# Side-chain swaps in a nanobody against YDL144C

The target is the uncharacterized protein YDL144C from Saccharomyces cerevisiae.

Target sequence: MSRILVIGAGGVGVITALSLWLKKESDVSLVVRSDYDRVLKHGYTIESCDYGRLEGWRPHHIYSSVEDAASAADNQGYNYIVVTTKNIIDGPVNSRVSNIIRPVLEKNKELHGPQLTTHILLVQNGIDIEKEIWAEFPREQYRYTVLSGIQLIGSTKIGSGHISQVGQDHLSCGAFDPQDAAAIQAANDFVRMYSNEGQNFVEFDPRVRYSRWKKLLYNAAINTSTALVGLDVPRCLEFGVNKKSTEIEVFHPAMREIIAIAASEGIIIEEEFITMFTEITRKKVFKPSMCVDCEKGQLMELEVILGNPIRIAKRNGVATPTLSILYNLLVLVQAKLKERKGLLKFDEKTATLVDE

Starting nanobody, numbered sequentially along the chain: EVQLVESGGGLVKPGGSLRLSCAASGRPFSSYAAAWFRQAPGKEREFVSAISSGGSTTYADSVKGRFTISRDNAKNSLYLQMNSLRAEDTAVYYCAAKYPLTYNWGQYDYWGQGTLVTVSS

In silico complex, binder last:
């Protein structure tokens, strides 16, 4: 029976833990930070279009921190670490994925040496998100694989210990390194353990990098634009000049730039996806996740969605006039959010930033 | 291992046309994504066009509508048809290939030595 640690107790993380728990093939642990005491005492209330209504639900184990999960007396080592947190690489250092997972990797190594391979599943948006793991954990010292989870789900924490899932869970899981046989096997095993036949949709993804670059068309053009202006997708499209300027002058050019960047990296995305992603939410009155995060006063996944592709474009000689404008305006929005959270201080007497 | 050799460069007047070829040897080319890059004197190398193993194409904005990438897998060859050439297209053109299943931080694995295209009156 696989031992699984789910890190992040937002809408995605709780539903991930629930799906694994319902399958009864895994020992499921969840890190529950701010809601820990409430969930310990009362459990979760879950209203799920896939799994129904649950009251007082908990996975097999809950912890208030990753450190507590790693140091638990009954910890026999985790086979999977599932990271569902937002990836804010320009945020606090302790929020970096490598720092978040390090206590578990160190404890697994202490308990099992080279005999346990740790499977790290990144259920996060963006591209190049695995690079930090490779850089921080040398393969000479650590036994692990890095897996990609692309999850399309409408699941939100609507209150302390209260989760509402209104969109069916779709998960595509694969190996970042498609030549790593252990990673491929681990991804297929996770697909099996996560699948609740007829209740969700889950598949093995043999082309993780292609899938992430393709999804980036939507994230880099639409998530970013809606976050900048605080509007849902239909309003962005209808409020444009002649009801056309948003898609013609913003969405489509941004998507074409992403396609060119991906191609300069050897990943060819078909241009018909520009139309597909423009249309998929045209009639759906909802705000994409980056817009929602911004409105909640939370930091955005700006670097993994826009910063990383722009840096690749500069390296490969790809022009990004649309993406660069979006990025630089959103850097200011991110700074405003950081200032409100006390992560950035501006000295109004000198009109300069205060260094830490 | 794949070896790539470009040909077809030369001098051409503005508004003219040129067809570049890239011959691949070693492994079957049909499994590879292929691309053209170019580097003008004193400038960084820049992306021109790419074609997937399945035939899907992508173009840089500066060449879209004027250049056409194609492949002939039976001949292990990649082509770039360049029409309506401009002085700004003057560069050394490189053929590149990538096996799509090889994990490689976004770089093409194999490169040719280049062929010079000069567009001048």
């Amino acid at each position: 029976m696989s031992r699984i640690l789910v890190i992040g107790a937002g809408g995605v993380g709780v539903i991930t833990a629930l799906s694994l728990w319902l399958k009864k093939e895994s020992d499921v642990s969840l890190v529950v930070r701010s809601d820990y005491d409430r969930v310990l005492k009362h459990g979760y209330t879950i209203e799920s279009c896939d799994y129904g209504r649950l009251e007082g639900w908990r996975p097999h184990h809950i912890y208030s921190s990753v450190e507590d999960a790693a140091s638990a007396a009954d910890n026999q080592g985790y086979n999977y670490i599932v990271v569902t947190t937002k990836n804010i690489i320009d945020g606090p250092v302790n929020s970096r994925v490598s720092n978040i997972i390090r206590p578990v990797l160190e404890k697994n190594k202490e308990l099992h040496g080279p005999q346990l391979t740790t499977h790290i599943l990144l259920v996060q948006n963006g591209i190049d998100i695995e690079k930090e793991i490779w850089a921080e954990f040398p393969r000479e010292q650590y036994r692990y694989t890095v897996l990609s989870g692309i999850q399309l789900i409408g699941s939100t924490k609507i209150g302390s210990g209260h989760i509402s899932q209104v969109g069916q869970d779709h998960l595509s899981c694969g190996a970042f390194d498609p030549q790593d046989a252990a990673a491929i096997q681990a991804a297929n095993d996770f697909v099996r353990m996560y699948s609740n036949e007829g209740q969700n949709f889950v598949e093995f993804d043999p082309r993780v990098r292609y899938s992430r670059w393709k999804k980036l068309l939507y994230n880099a053009a639409i998530n970013t634009s809606t976050a900048l202006v605080g509007l849902d997708v239909p309003r962005c499209l209808e409020f444009g000049v002649n009801k056309k300027s948003t898609e013609i002058e913003v969405f489509h050019p941004a998507m074409r730039e992403i396609i060119a960047i991906a191609a300069s990296e050897g990943i060819i995305i078909e241009e018909e996806f520009i139309t597909m992603f423009t249309e998929i939410t045209r009639k759906k009155v909802f705000k994409p996740s980056m817009c929602v995060d911004c409105e909640k006063g939370q930091l955005m996944e700006l670097e993994v969605i826009l910063g990383n592709p722009i840096r690749i474009a500069k390296r490969n000689g790809v022009a990004t006039p649309t993406l660069s404008i979006l990025y630089n305006l959103l850097v200011l929005v991110q700074a405003k959010l950081k200032e409100r959270k006390g992560l950035l201080k501006f000295d109004e007497k000198t009109a300069t930033l205060v260094d830490e | 291992e794949v070896q790539l050799v470009e040909s077809g460069g030369g001098l051409v007047k503005p508004g003219g046309s040129l067809r570049l070829s890239c011959a691949a040897s070693g492994r079957p080319f049909s499994s590879y994504a292929a691309a053209w890059f170019r580097q003008a004197p004193g400038k960084e190398r820049e992306f021109v066009s790419a074609i997937s193993s399945g035939g899907s194409t992508t173009y840089a904005d500066s060449v879209k509508g004027r250049f056409t990438i194609s492949r002939d897998n039976a001949k292990n060859s990649l082509y770039l048809q360049m029409n309506s050439l401009r002085a700004e297209d003057t560069a050394v053109y490189y053929c590149a290939a990538k096996y799509p299943l090889t994990y490689n931080w976004g770089q093409y694995d194999y490169w040719g030595q280049g062929t010079l295209v000069t567009v001048s009156s």

The structures and binding effects below may be plausible, but they are computed, not measured.

## 1. P100S, Y103F and N104S

These CDR3 swaps remove a proline, drop a hydroxyl and shorten a polar side chain. The starting nanobody, our first parent, has no reliable placement on the target, so its contacts are unknown.

This variant versus the parent: equally poor in prediction. It also fails to settle, and the parent stays.

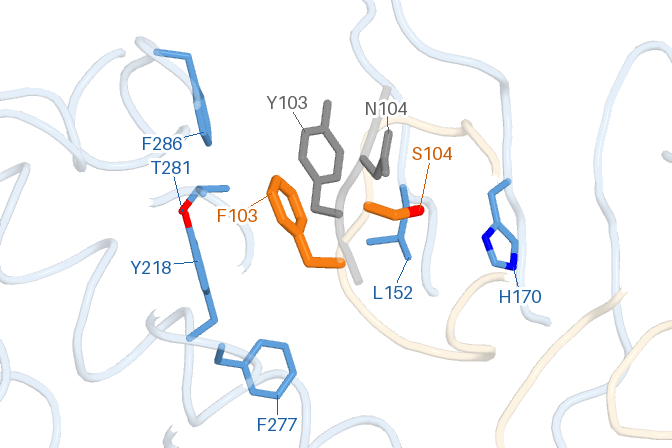
Y103F and N104S, with the parent overlaid on the variant's pose near target Tyr218, Phe277 and Phe286 (old side chains gray, new orange, target blue). Throughout, dashed lines are the polar contacts of just the one model drawn; the description keeps to bonds found in a majority of the models.

## 2. S56R, T58V, P100S and N104H

CDR2 receives a positive charge and a nonpolar valine, while CDR3 receives serine and histidine. Again, the old residues have no dependable contacts.

My read of the prediction: probably a gain in affinity. This variant becomes the parent.

Binder Arg56 lies against target Glu270 and forms a salt bridge with Glu272. Binder Val58 meets target Ile259, Ala260, Ala263 and Ile268, a nonpolar patch that should prefer a methyl to threonine's hydroxyl. The new CDR3 residues make no lasting contact, so CDR2 is the likelier cause, though no swap is isolated.

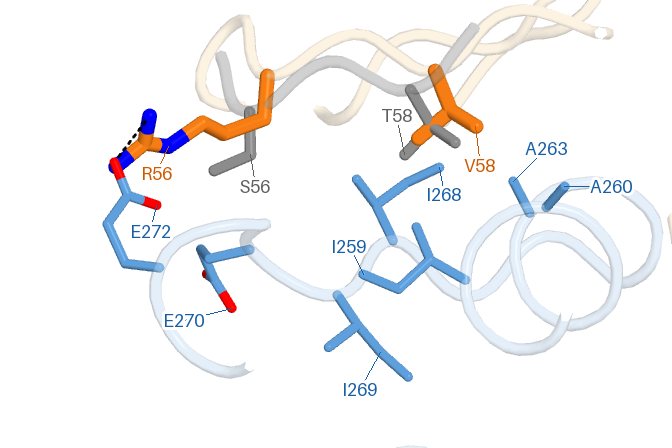
T58V and S56R with target Ile259, Ala263, Ile268, Glu270 and Glu272.

## 3. R56S, V58T and L101P

Binder Arg56 and Val58, which touch the target's glutamates and nonpolar patch, revert. CDR3 Leu101, which grazes target Pro178, becomes proline.

The change is predicted to hurt binding. No dependable pose remains, plausibly because the CDR2 anchors are gone, although proline may also distort CDR3.

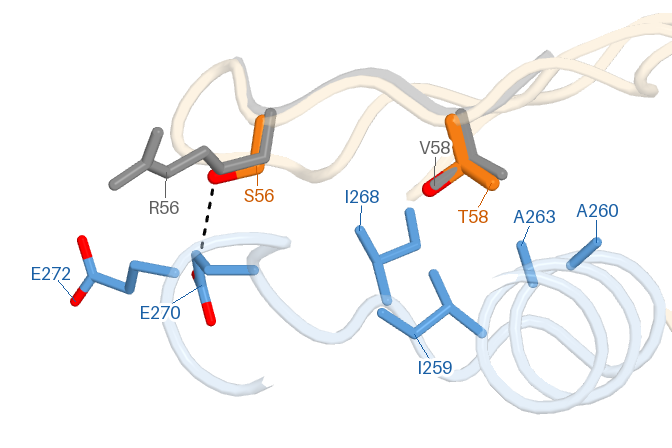
V58T and R56S with target Ile259, Ile268, Glu270 and Glu272.

## 4. R56S, V58T and W105Y

The same reversions accompany a smaller aromatic replacing CDR3 Trp105, which has no consistent partner.

The trio appears detrimental to modelled binding. Placement is again uncertain, casting suspicion on the shared reversions.

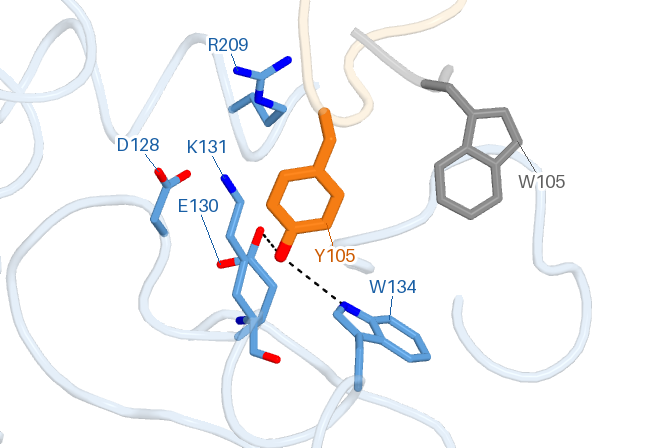
W105Y, with the parent overlaid on the variant's pose near target Glu130, Lys131 and Trp134.

## 5. R56S, V58T and Q107E

Here the reversions come with an acid replacing CDR3 Gln107, which touches and hydrogen-bonds to target Asn316.

Of the two designs, the better predicted binder is the parent. The pose has now dissolved with three different CDR3 swaps, suggesting that binder Arg56, Val58 or both hold it in place.

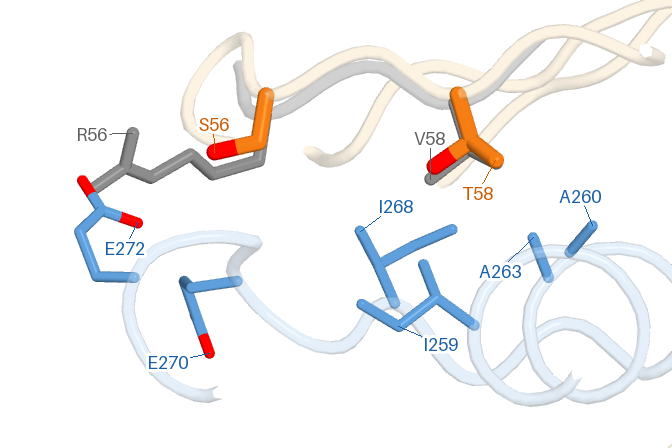
V58T and R56S beside target Ala260, Ala263, Ile268 and Glu272.

## 6. R27F, S100P and Y108W

Neither CDR1 Arg27 nor CDR3 Ser100 steadily touches the target. CDR3 Tyr108 rests on target Ser264, Glu265 and Gly266, hydrogen-bonding to the backbone of Ala263 and Gly266.

These swaps versus the parent: about equivalent in predicted binding, so none is kept.

Binder Trp108 covers the same stretch, bonding instead to the target's Ser264 backbone, which looks like an even trade. Binder Tyr103 gains a hydrogen bond to target Trp134, while binder Phe27 and Pro100 find no partners.

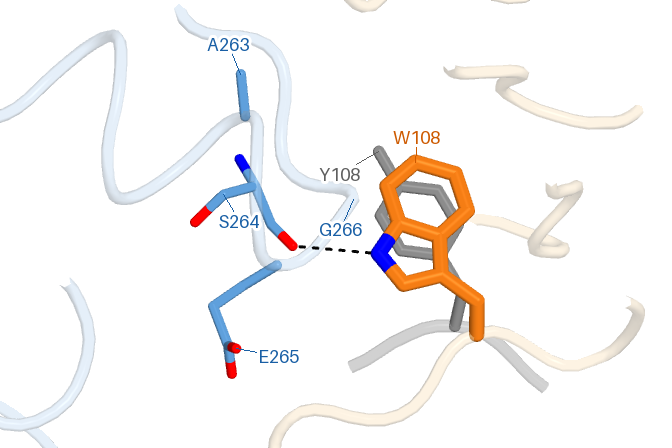
Y108W with target Ala263, Ser264, Glu265 and Gly266.

## 7. A50T, R56S and V58I

All three lie in CDR2. Binder Ala50 brushes target Ala263 and Ile268, while binder Arg56 supplies the salt bridge and Val58 covers the nonpolar patch.

Here I read a probable loss in computed affinity. The nanobody has no convincing placement. Losing arginine could explain this, as could crowding by two larger side chains.

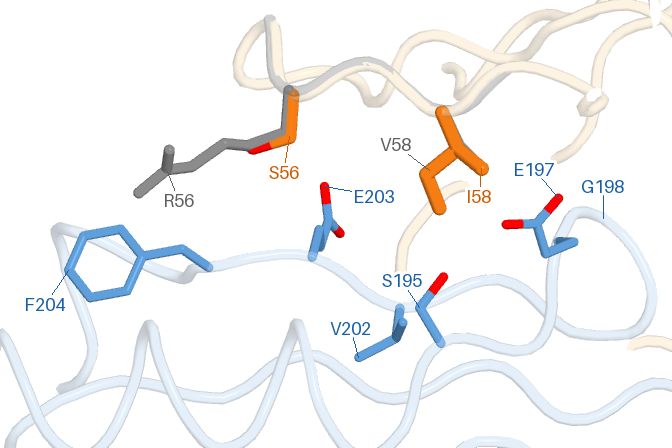
V58I and R56S, with the parent overlaid on the variant's pose near target Glu197, Val202 and Phe204.

## 8. R27F, A33V and S100P

The swaps at noncontacting binder positions 27 and 100 return, now with valine replacing CDR1 Ala33, which just reaches target Gly266.

The change helps predicted binding greatly, and all three swaps carry forward.

Binder Val33 presses against target Gly266 and Ile268, and binder Tyr103 gains contact with target Glu130. Binder Phe27 and Pro100 still lack partners and brought no gain alongside Y108W. Valine filling a gap is therefore the likeliest explanation, though it is never tested alone.

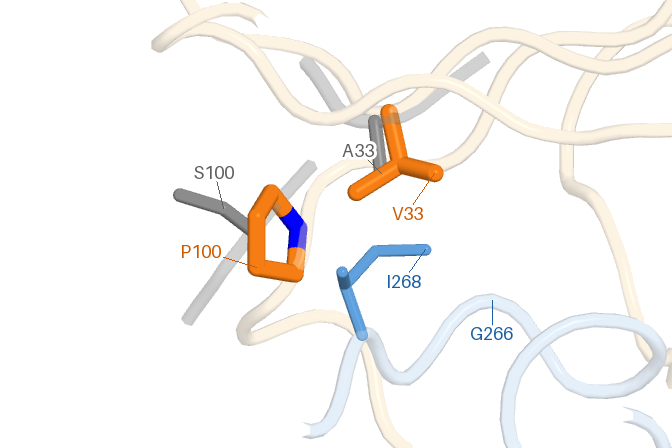
A33V and S100P with target Gly266 and Ile268.

## 9. S52V

CDR2 Ser52, which sits against target Ile268, becomes branched and nonpolar.

S52V appears severely detrimental to computed binding. This swap alone leaves the pose unresolved. Despite the nonpolar neighbour, there may be no room for branching, or the loop may need serine's hydroxyl.

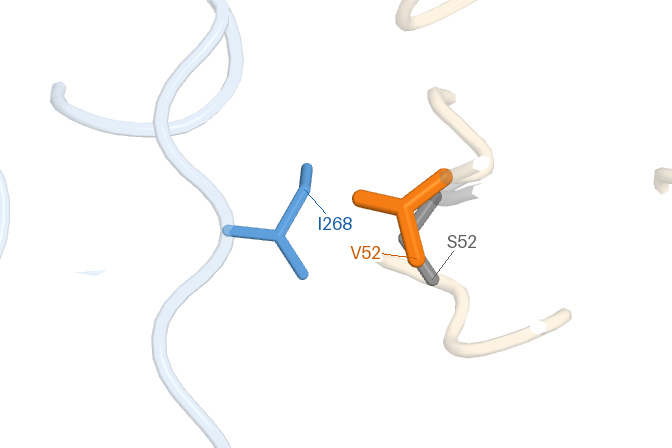
S52V beside target Ile268.

## 10. H104K and Y108W

In CDR3, His104 has no stable contact. Binder Tyr108 lies along target residues 264 to 266 and bonds to the Ala263 backbone.

Between parent and variant, the better predicted binder is by far the variant, which becomes the parent.

Binder Lys104 only skims target Arg209, and binder Trp108 bonds to the target's Ser264 backbone. Binder Lys98 trades contact with target Gly266 for a hydrogen bond to the Glu265 backbone, while binder Trp105 now touches and bonds to target Glu130. Since Y108W brought no gain in variant 6, the benefit may reflect CDR3 resettling in this new context.

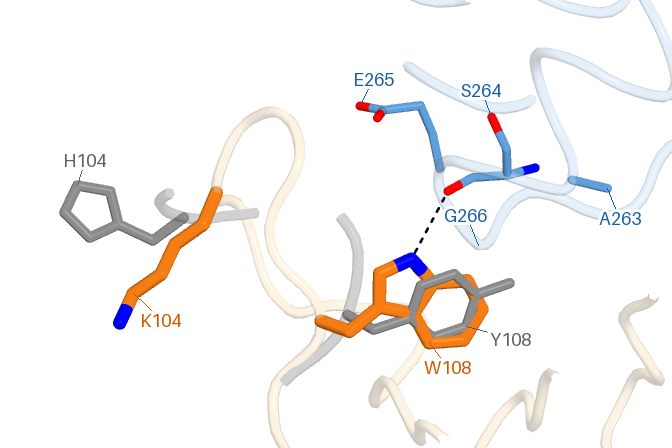
Y108W and H104K with target Ala263 through Gly266.

## 11. K98Y

CDR3 Lys98 bonds to the target's Glu265 backbone but sits near another positive charge, target Arg209. Tyrosine is neutral and bulkier.

K98Y versus the parent: much weaker, by prediction. No trustworthy pose survives. Lysine's hydrogen bond or slender shape probably outweighs any repulsion.

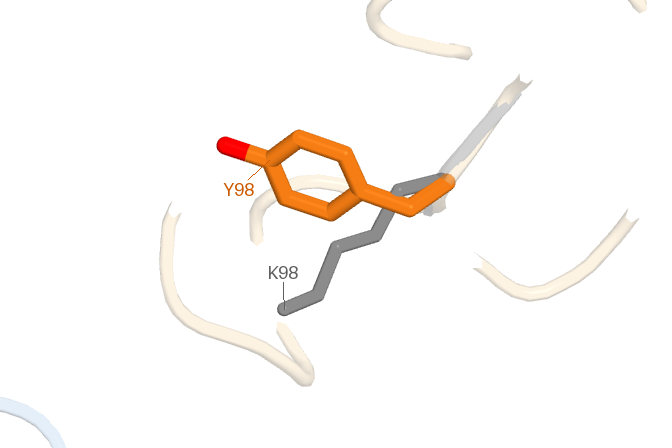
K98Y, with the parent overlaid on the variant's pose and no target residue near enough to draw.

## 12. L101K and G106H

CDR3 Leu101 leans on target Pro178 and Gln179. Binder Gly106 bonds through its backbone to target Glu265.

My read: probably no real difference in predicted affinity, so the parent stays.

Binder His106 keeps that bond, adds hydrogen bonds to target Asp128, Lys131, Glu265 and Arg315, and touches Ile312. The framework also gains bonds to target Asn316 and Gly317. However, binder Lys101 makes only glancing contacts, and binder Tyr103 and Trp105 lose contacts with target Glu130. Gains and losses may cancel.

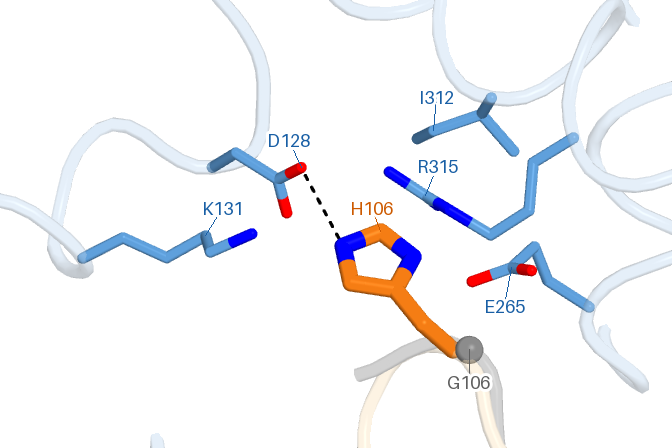
G106H with target Asp128, Lys131, Glu265, Ile312 and Arg315.

## 13. W105F and G106H

Histidine again replaces the backbone-bonded glycine. Phenylalanine replaces neighbouring binder Trp105, which bonds to target Glu130 and contacts Glu130, Lys131 and Trp134.

The change helps modelled binding slightly, and both swaps are kept.

Binder Phe105 loses the hydrogen bond but retains the packing and reaches target Asp128. Binder His106 bonds to target Asp128, Lys131 and Glu265 and rests against Ile312 and Arg315. The smaller ring may accommodate histidine better, or retaining binder Leu101 may explain the difference from variant 12.

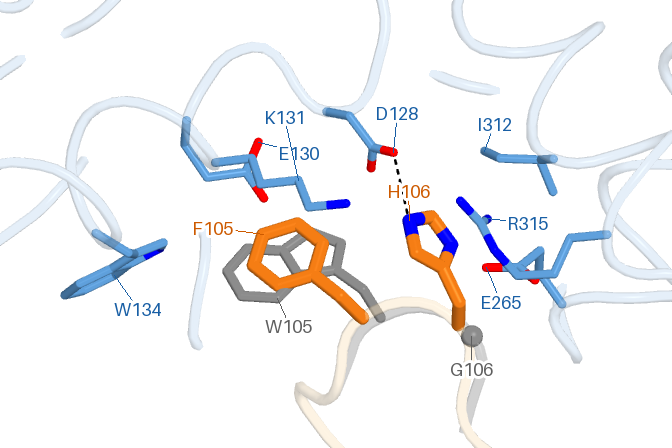
W105F and G106H with target Asp128, Glu130, Lys131, Trp134 and Glu265.

## 14. K98T, L101M and Y103N

In CDR3, Lys98 bonds to the target's Glu265 backbone, and binder Leu101 touches target Pro178 and Gln179. Binder Tyr103 bonds to target Glu130 and Trp134, nestling among these, Phe176, Asp177, Pro178 and Arg209.

The set appears detrimental to predicted binding and is dropped.

Binder Thr98 scarcely reaches target Gly266, and binder Met101 meets target Pro178 and Arg207. Binder Asn103 bonds to target Arg209 and the Glu265 backbone but lacks the ring's broad packing. That loss and lysine's missing bond are plausible causes, which this variant cannot separate.

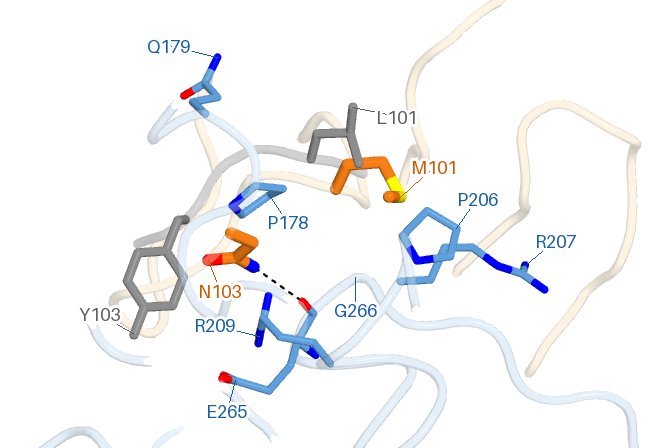
Y103N and L101M with target Pro178, Arg207, Arg209 and Glu265.

## What this target wants

The best design is variant 13, predicted to bind far better than the start, with a confidently modelled interface. It carries R27F, A33V, S56R, T58V, N104K, W105F, G106H and Y108W.

Final sequence: EVQLVESGGGLVKPGGSLRLSCAASGFPFSSYVAAWFRQAPGKEREFVSAISSGGRTVYADSVKGRFTISRDNAKNSLYLQMNSLRAEDTAVYYCAAKYPLTYKFHQWDYWGQGTLVTVSS

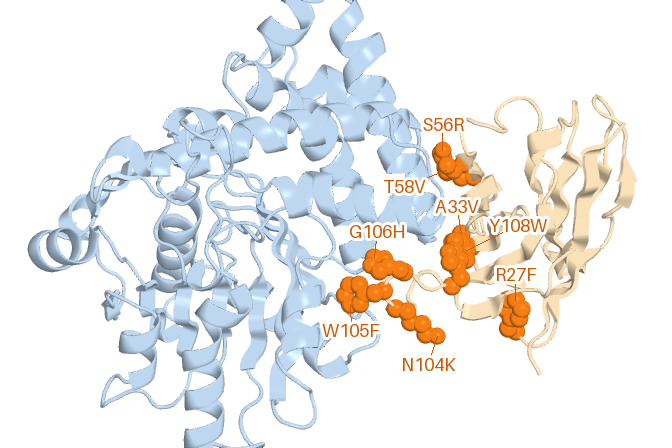
The final complex, with the target pale blue, the binder pale orange and side chains that differ from the start as orange spheres.

Around target Ile268, the predictions favor compact binder residues: valines at 33 and 58 and serine at 52. Nearby, they favor arginine at 56, pairing with target Glu272.

In CDR3, they favor lysine at 98 and tryptophan at 108 to bond with the target's backbone, and leucine at 101 against target Pro178. Aromatic rings at 103 and 105 suit target Glu130 and Trp134, while histidine at 106 reaches a cluster of charged residues. Framework Phe37 and Phe47 add packing around target Ser264.

The predictions argue against valine at binder position 52, tyrosine at 98, and reverting 56 and 58 together. Less certainly, they discourage shrinking binder Tyr103 or gaining new hydrogen bonds at the expense of existing contacts.